# Side-chain replacements in a minibinder against an SH3 domain-containing protein

The target was an SH3 domain-containing protein from Enterobacterales.

Target sequence: MRIFVVLTTFLLVSFNCFSQTQCEEKDNLAQQKGVRFDSYNNGFSVTGHGRLYFYSAPDVACKNKDTFIVPGDVVNAYLDFNGYYSVMYFRGDGSQVEGWVKSSRLKENGTGNGPKQ

Starting minibinder: EELLVEYKGRKYSLAFLAYQIVLRAKKAGSEKALKNIYKMAEELQKKYGKRFEEELREALKKVQ

Backbone model:
């Protein structure tokens, strides 16, 4: 039984929304405080071994266990906060995955948004 | 200074998004991939209109 004692009302339904809201608030804070990457040099490759999981916020509690990338995959990074980079990853089918990943698994690959200014 | 816009709850440079759309459309290896990239473009065009169209035009010049 993972739910602590709660009344028999709609409060149980709200519990899941509350947990999601905390990660959203942490993501919003990180979006505000994060250090932005230069868009001309924001390409990174996944390094190391194993799956690199996405987080909905730069906090260990906000891991998405169903969403990951693997060594050799390429992302574009937007923000650096708390040991995580906010990135965008394009899947082979053109769909996009956005979120935070641990920066220790990323290495600059010399790519980015077109020619330097 | 880059114009920041909201896409799927996060803020990005509109110029970057346009660049990636053009790049990924040119690299797309399937009709499904093109459709998904065009969905992204359509969403941004609906929200930002002419401003996004200008960035697409610039991106077409830059993407090889």
């Amino acid at each position: 039984m993972r739910i602590f004692v709660v009344l028999t009302t709609f409060l149980l339904v709200s519990f899941n929304c509350f947990s999601q809201t905390q990660c959203e608030e942490k993501d919003n804070l990180a979006q505000q405080k994060g250090v932005r990457f230069d868009s001309y040099n924001n390409g990174f490759s996944v390094t190391g071994h194993g799956r690199l999981y996405f987080y909905s916020a730069p906090d260990v509690a906000c891991k998405n266990k169903d969403t990951f990338i693997v060594p050799g995959d390429v992302v574009n990074a937007y923000l650096d906060f708390n040991g995580y980079y906010s990135v965008m990853y394009f899947r082979g089918d053109g769909s996009q995955v956005e979120g935070w990943v641990k920066s220790s698994r990323l290495k600059e690959n010399g790519t980015g948004n077109g020619p330097k200014q | 200074e880059e114009l920041l816009v909201e896409y799927k709850g996060r803020k990005y440079s509109l110029a970057f998004l346009a660049y990636q759309i053009v790049l990924r459309a040119k690299k797309a290896g399937s009709e499904k991939a093109l459709k998904n990239i065009y969905k992204m473009a359509e969403e941004l065009q609906k929200k930002y209109g002419k401003r996004f169209e200008e960035e697409l035009r610039e991106a077409l010049k830059k993407v090889q």

No experimental data underlie these results; structures and binding outcomes alike are predictions.

## L4→I and K11→R

The binder bearing L4→I and K11→R was predicted to stick to the target far better than the starting design. In the first strand, L4 had packed against target R36, whereas I4 only grazed R36 and Y78. In the second, R11 formed a backbone hydrogen bond to target Q31, which K11 had merely brushed. This bond may have anchored the strand, although neither replacement was tested alone. The mutant became the parent sequence, the best design so far and the basis for further replacements.

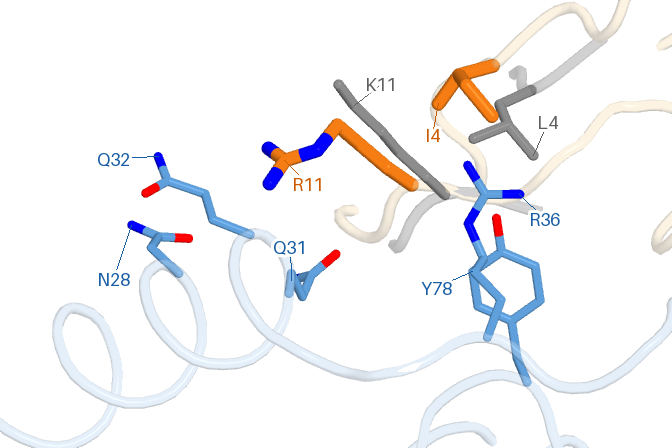
K11→R and L4→I near target Q31, R36 and Y78, with old side chains gray, new ones orange and target residues blue. Only one of the repeated predictions is pictured each time, with dashes for its possible hydrogen bonds; the text follows the consensus of the predictions, so the two can differ.

## E2→F, G9→A and E58→A

With E2→F, G9→A and E58→A present, the binder's modelled hold loosened sharply, and the mutant was discarded. It could not be placed reliably on the target. Phenylalanine cannot replace the salt bridge from loop residue E2 to target R36, and alanine may have strained the G9 loop beside target Q31. E58, in the third helix, had made no lasting contact.

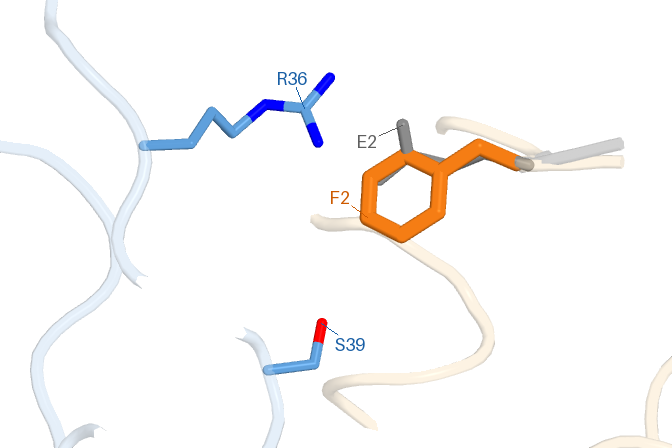
E2→F overlaid on the parent's pose, near target R36 and S39.

## E2→R, R10→Q and N36→D

For E2→R, R10→Q and N36→D, predicted binding moved steeply downward, and the parent sequence was kept. No dependable binding geometry emerged. The replacements removed the charges that paired binder E2 with target R36 and binder R10 with target D27. They also put an acid in the second helix where N36 had hydrogen-bonded to the backbone of target D93. Any of these electrostatic mismatches could have contributed.

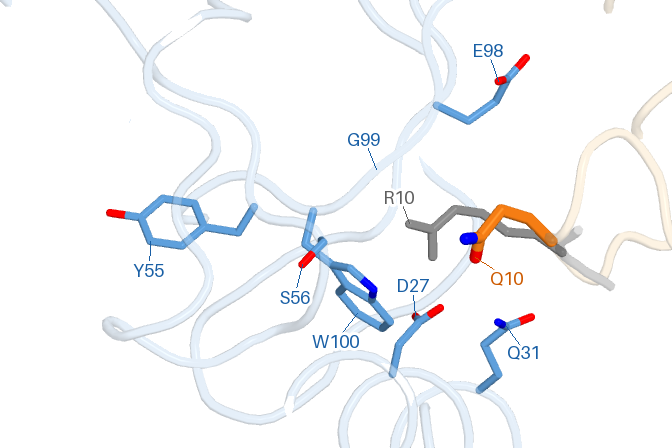
R10→Q overlaid on the parent's pose, near target D27, Q31 and E98.

## Q20→N and R24→K

In the Q20→N, R24→K mutant, the computed bond with the target was stronger than in the parent sequence. Both first-helix positions still packed against target F90, although N20 gave up target M88 and K24 lacked arginine's hydrogen bond to target N76. Binder F16 exchanged target M88 for N42, and binder Y19 gained a hydrogen bond to the backbone of target Y40. The smaller side chains may have let the helix settle differently. Both were carried forward.

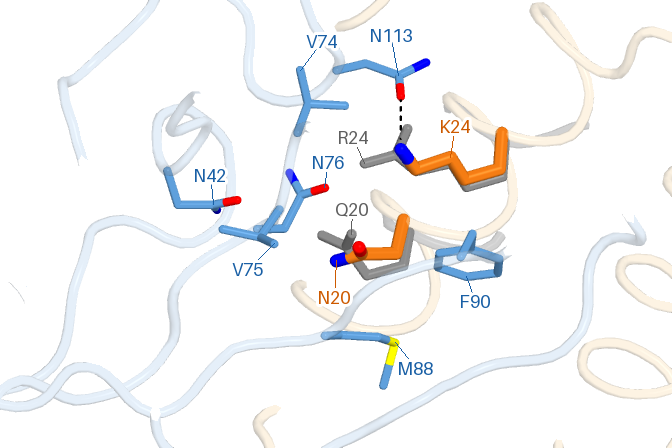
Q20→N and R24→K near target N76, M88 and F90.

## E2→R and R10→A

E2→R with R10→A was predicted to reduce affinity greatly relative to the parent sequence, which was retained. The mutant's position on the target was uncertain. R2 would face the like charge of target R36, and A10 could not pair with target D27. With binder N36 intact this time, the result suggested that at least one of these salt bridges mattered.

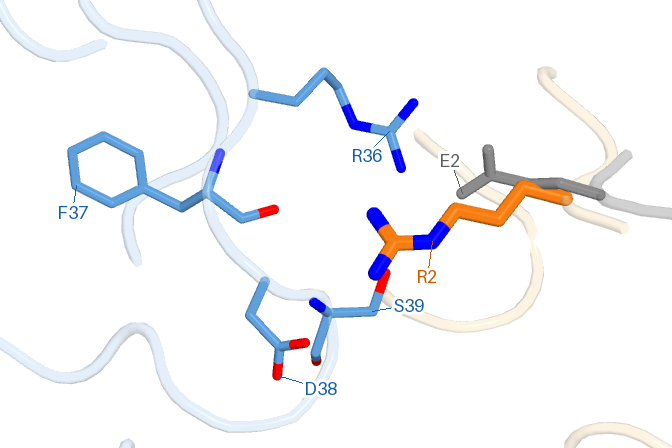
E2→R overlaid on the parent's pose, near target R36 and S39.

## K27→R and A33→R

The binder bearing K27→R and A33→R adhered far worse than the parent sequence in the prediction and was set aside. Position 27 made no persistent contact with either side chain. In the second helix, R33 kept alanine's contact with target D93 and added a hydrogen bond to the backbone of target R91. However, binder S13 lost its bond to target S39, and binder Y19 moved from target Y40 to N113. The long arginine may have displaced the binder.

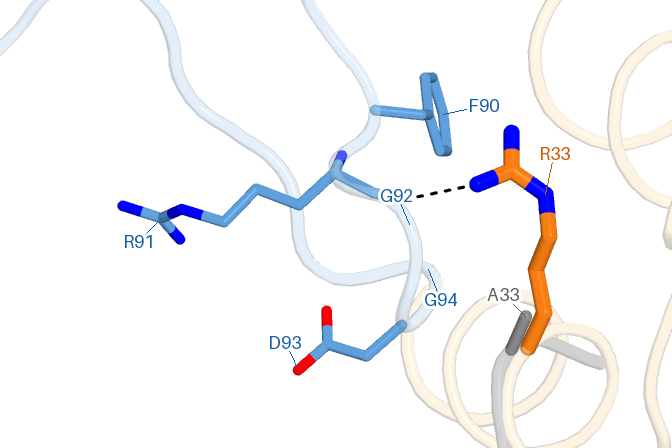
A33→R near target R91, G92 and D93.

## K24→I and A33→F

Once K24→I and A33→F were introduced, the expected grip weakened greatly, so neither was kept. I24 retained target F90 and added N113, while F33 spread from target D93 onto G92 and G94. These added contacts did not explain the decline, although a large ring may have been poorly suited to this polar turn of the target.

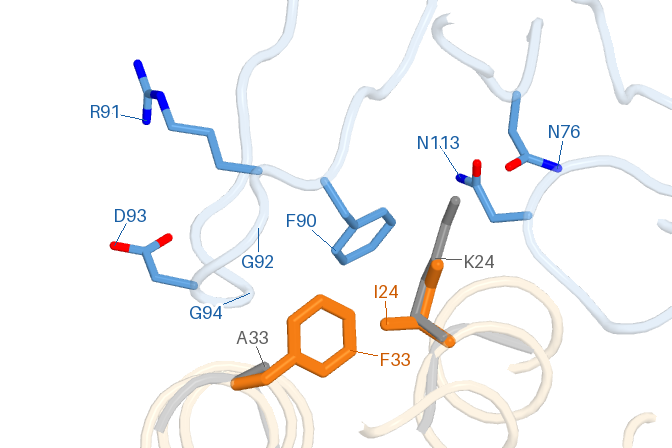
A33→F and K24→I near target F90, G92, D93 and N113.

## I4→V and M40→A

I4→V and M40→A sent predicted binding sharply downward, leaving the parent sequence in place. The mutant adopted no well-defined pose. Binder I4 had touched the target only lightly, but M40, in the second helix, had packed against target M88, F90 and Q96. Truncation to alanine plausibly left that largely hydrophobic patch uncovered, although valine may also have contributed.

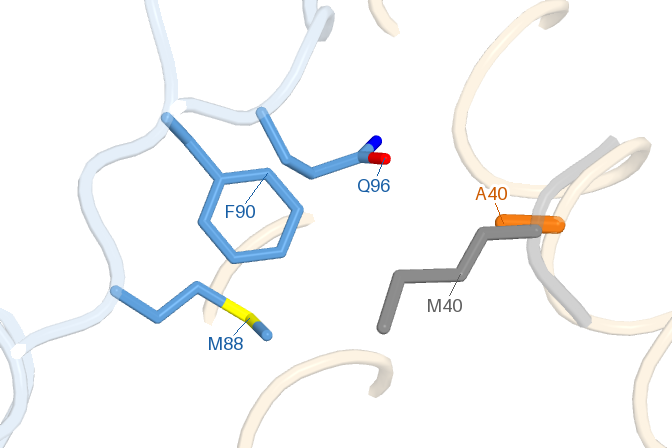
M40→A overlaid on the parent's pose, near target M88, F90 and Q96.

## S13→K, A33→V and E58→N

In the S13→K, A33→V, E58→N mutant, modelled association was much weaker than in the parent sequence, which was kept. The complex could not be modelled with confidence. Binder S13, in the second strand, had hydrogen-bonded to target S39 and, through its backbone, to target Y78; lysine may have been too long for that site. V33 added bulk beside target D93, while E58 had only skimmed target Y40.

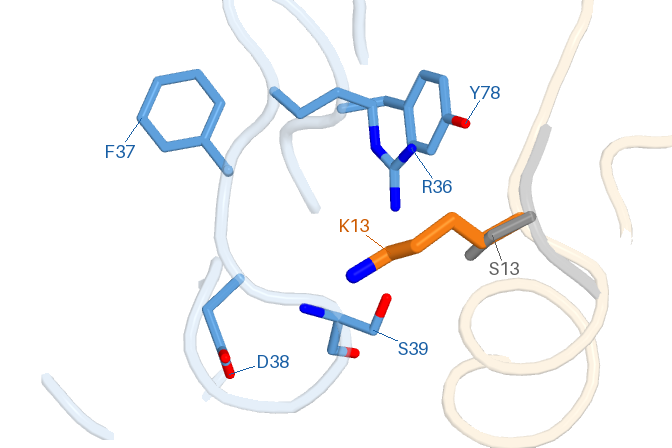
S13→K overlaid on the parent's pose, near target S39 and Y78.

## E2→Q, Y19→K and K24→R

Together, E2→Q, Y19→K and K24→R were predicted to lower affinity substantially and were not adopted. Neutral Q2 lost the salt bridge to target R36. K19 still packed against target Y40 but hydrogen-bonded to target N42 and the S39 backbone instead of the Y40 backbone. R24 added bonds to target G94 and Q96. These evidently did not compensate, perhaps because the salt bridge was gone and binder Y7 and F16 had lost some of their packing.

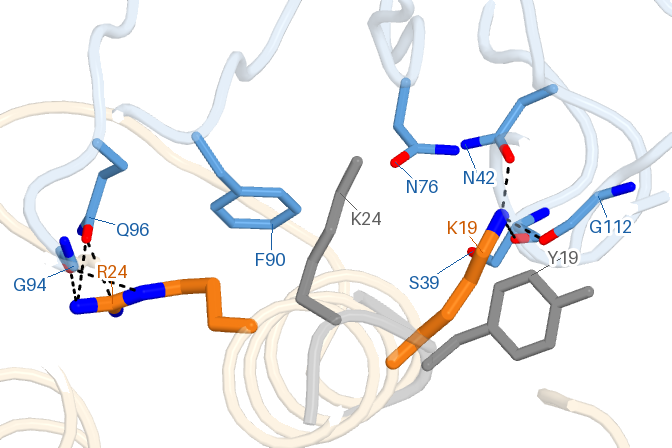
Y19→K and K24→R near target S39, N42, G94 and Q96.

## Y7→M and L23→Y

The binder bearing Y7→M and L23→Y was expected to attach far less well than the parent sequence and was dropped. Its placement was unresolved. In the first strand, Y7 had packed against target M88 and hydrogen-bonded to target Q96, a dual role that methionine is ill-equipped to fill. Y23 added bulk to the first helix where leucine had lightly touched target N76 and T111.

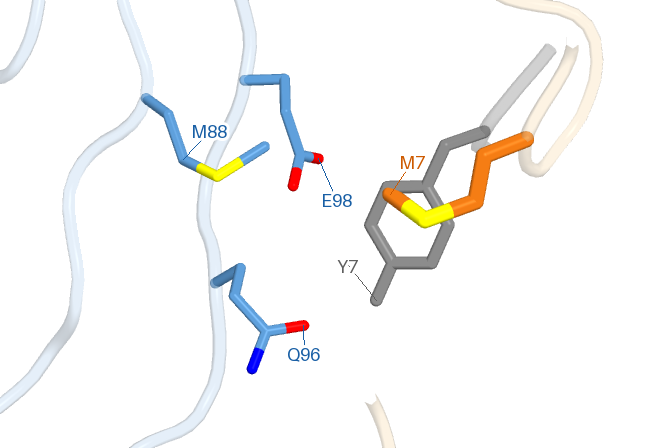
Y7→M overlaid on the parent's pose, near target M88 and Q96.

## I4→L and K62→Q

With I4→L and K62→Q, the predicted hold slackened markedly, and the parent sequence stood. L4 again packed against target R36, and position 62, in the third helix, switched from target Y40 to P115. Binder E2 lost its salt bridge to R36, and binder S13 its bonds to target S39 and Y78. The result was consistent with an advantage for isoleucine at position 4, but the accompanying Q62 prevented a firm assignment.

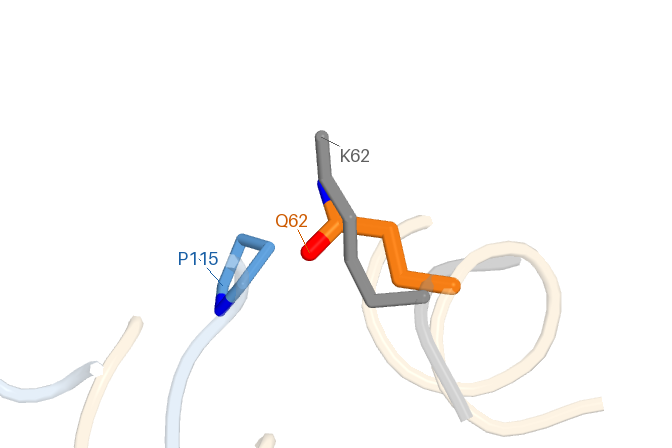
K62→Q near target P115, with the parent overlaid on the mutant's pose.

## R10→K, A15→K and F16→E

For R10→K, A15→K and F16→E, computed binding declined, and the mutant was not retained. K10 preserved the salt bridge to target D27, and K15, in the first helix, packed against target S39 and Y40. F16 had covered target N42, N76, A77 and Y78, but E16 kept only Y78 and added S39. Binder S13 also lost its hydrogen bonds. A charged side chain was probably a poor substitute for the broad aromatic ring.

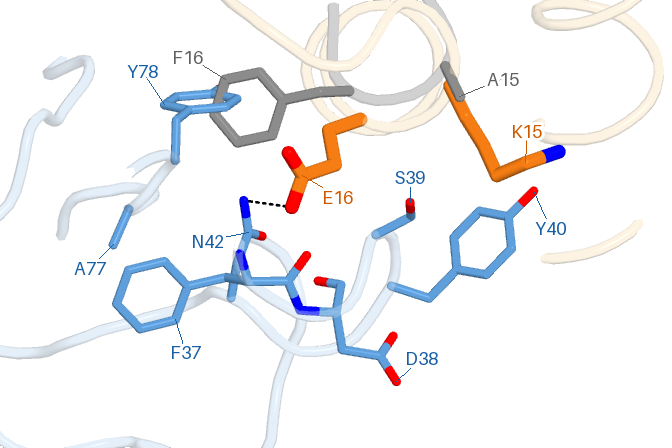
F16→E and A15→K near target S39, Y40, N42 and Y78.

## R11→D, S13→T and F16→M

In the R11→D, S13→T, F16→M mutant, the predicted interaction was far weaker than in the parent sequence, which was again kept. D11 maintained the backbone bond to target Q31, showing that this bond did not require arginine. T13 made no stable contact, and M16, like E16, lay against target S39 and Y78. Binder Y19 and K62 both left target Y40. Hydrophobicity alone may therefore have been insufficient at position 16, or the threonine methyl may have disturbed the strand.

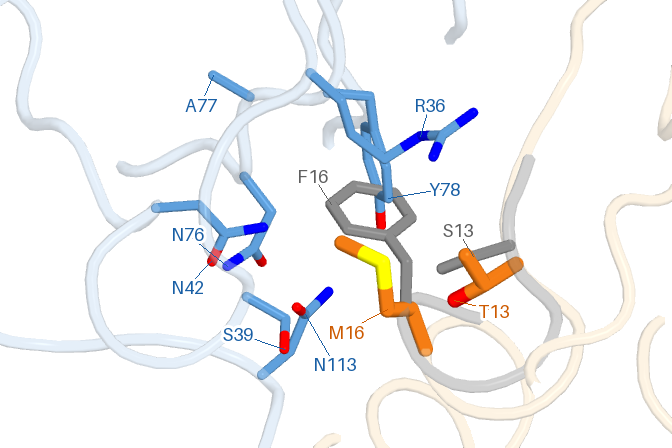
F16→M and S13→T near target S39, N76, A77 and Y78.

## Y19→H, K24→A and Y38→L

Y19→H, K24→A and Y38→L, compared with the parent sequence, were predicted to enhance affinity, and all were carried forward. H19 still packed against target Y40, with its hydrogen bond shifted to the backbone of target S39. A24 maintained contact with target F90, and position 38 remained outside the interface. Binder F16 regained target M88, and binder I37 gained target G94. Smaller side chains may have allowed the first helix to sit closer, although no replacement could be credited individually.

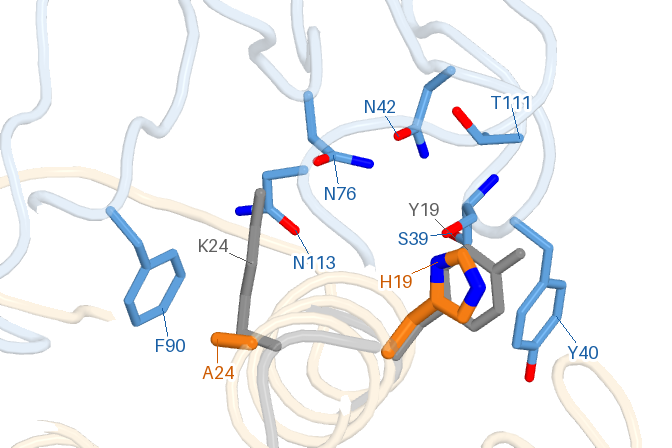
Y19→H and K24→A near target S39, Y40 and F90.

## A15→L, L17→Y and H19→W

The binder bearing A15→L, L17→Y and H19→W was predicted to cling far more weakly than the parent sequence and was discarded. L15 and W19 left target S39 and Y40, L15 for P115 and W19 for N113, G114 and P115. Y17 packed against target M88, which leucine had only grazed. Binder Y7 lost that contact, and both Y7 and K8 lost their bonds to target Q96. The added bulk probably shifted the first helix and disturbed the neighboring strands.

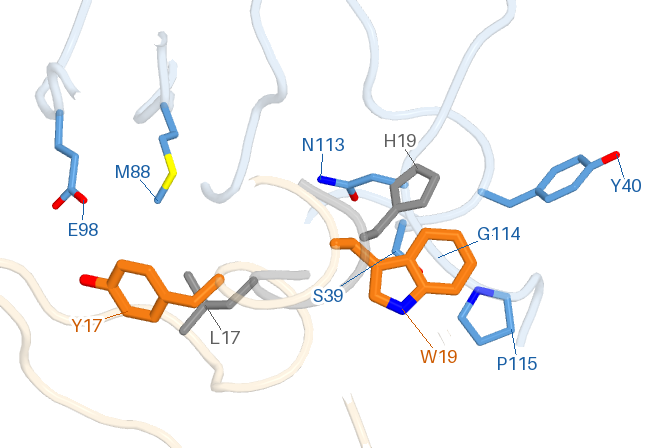
H19→W and L17→Y near target Y40, M88, N113 and P115.

## Final design and target preferences

The best design overall carried L4→I, K11→R, Y19→H, Q20→N, R24→A and Y38→L. Its interface was modelled with confidence, and its predicted binding far exceeded that of the starting design.

Final sequence: EELIVEYKGRRYSLAFLAHNIVLAAKKAGSEKALKNILKMAEELQKKYGKRFEEELREALKKVQ

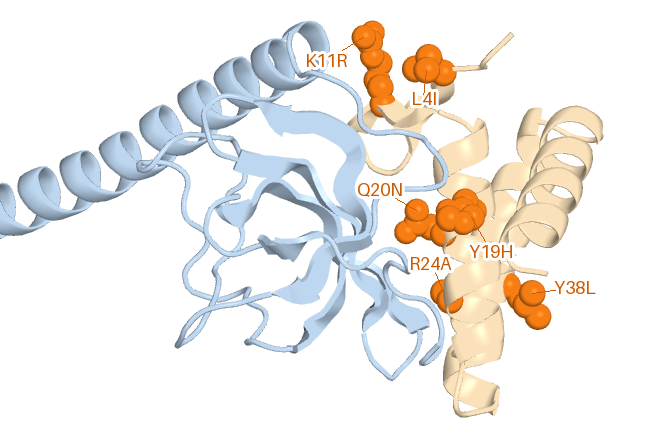
The final complex, with the target pale blue, the binder pale orange and side chains differing from the start shown as orange spheres.

Because replacements were always combined, preferences at single positions remained inferences. The predictions favored hydrophobic cover over target Y78, M88 and F90, supplied by aromatic binder residues Y7, Y12 and F16 and by I37 and M40. Around this core, they favored an acid at binder position 2 for target R36 and a base at position 10 for target D27. The favored hydrogen-bond network linked binder S13 to target S39 and Y78, the R11 backbone to target Q31, binder Y7 and K8 to target Q96, and binder N36 to the backbone of target D93.

The predictions also favored isoleucine at binder position 4, a modest ring at 19 against target Y40, compact residues at 20 and 24 against target F90, and alanine at 33 beside target D93. They argued against removing either salt-bridge charge, truncating M40, replacing the Y7 or F16 ring, or enlarging positions 13, 15 and 33, even where a larger side chain made new contacts.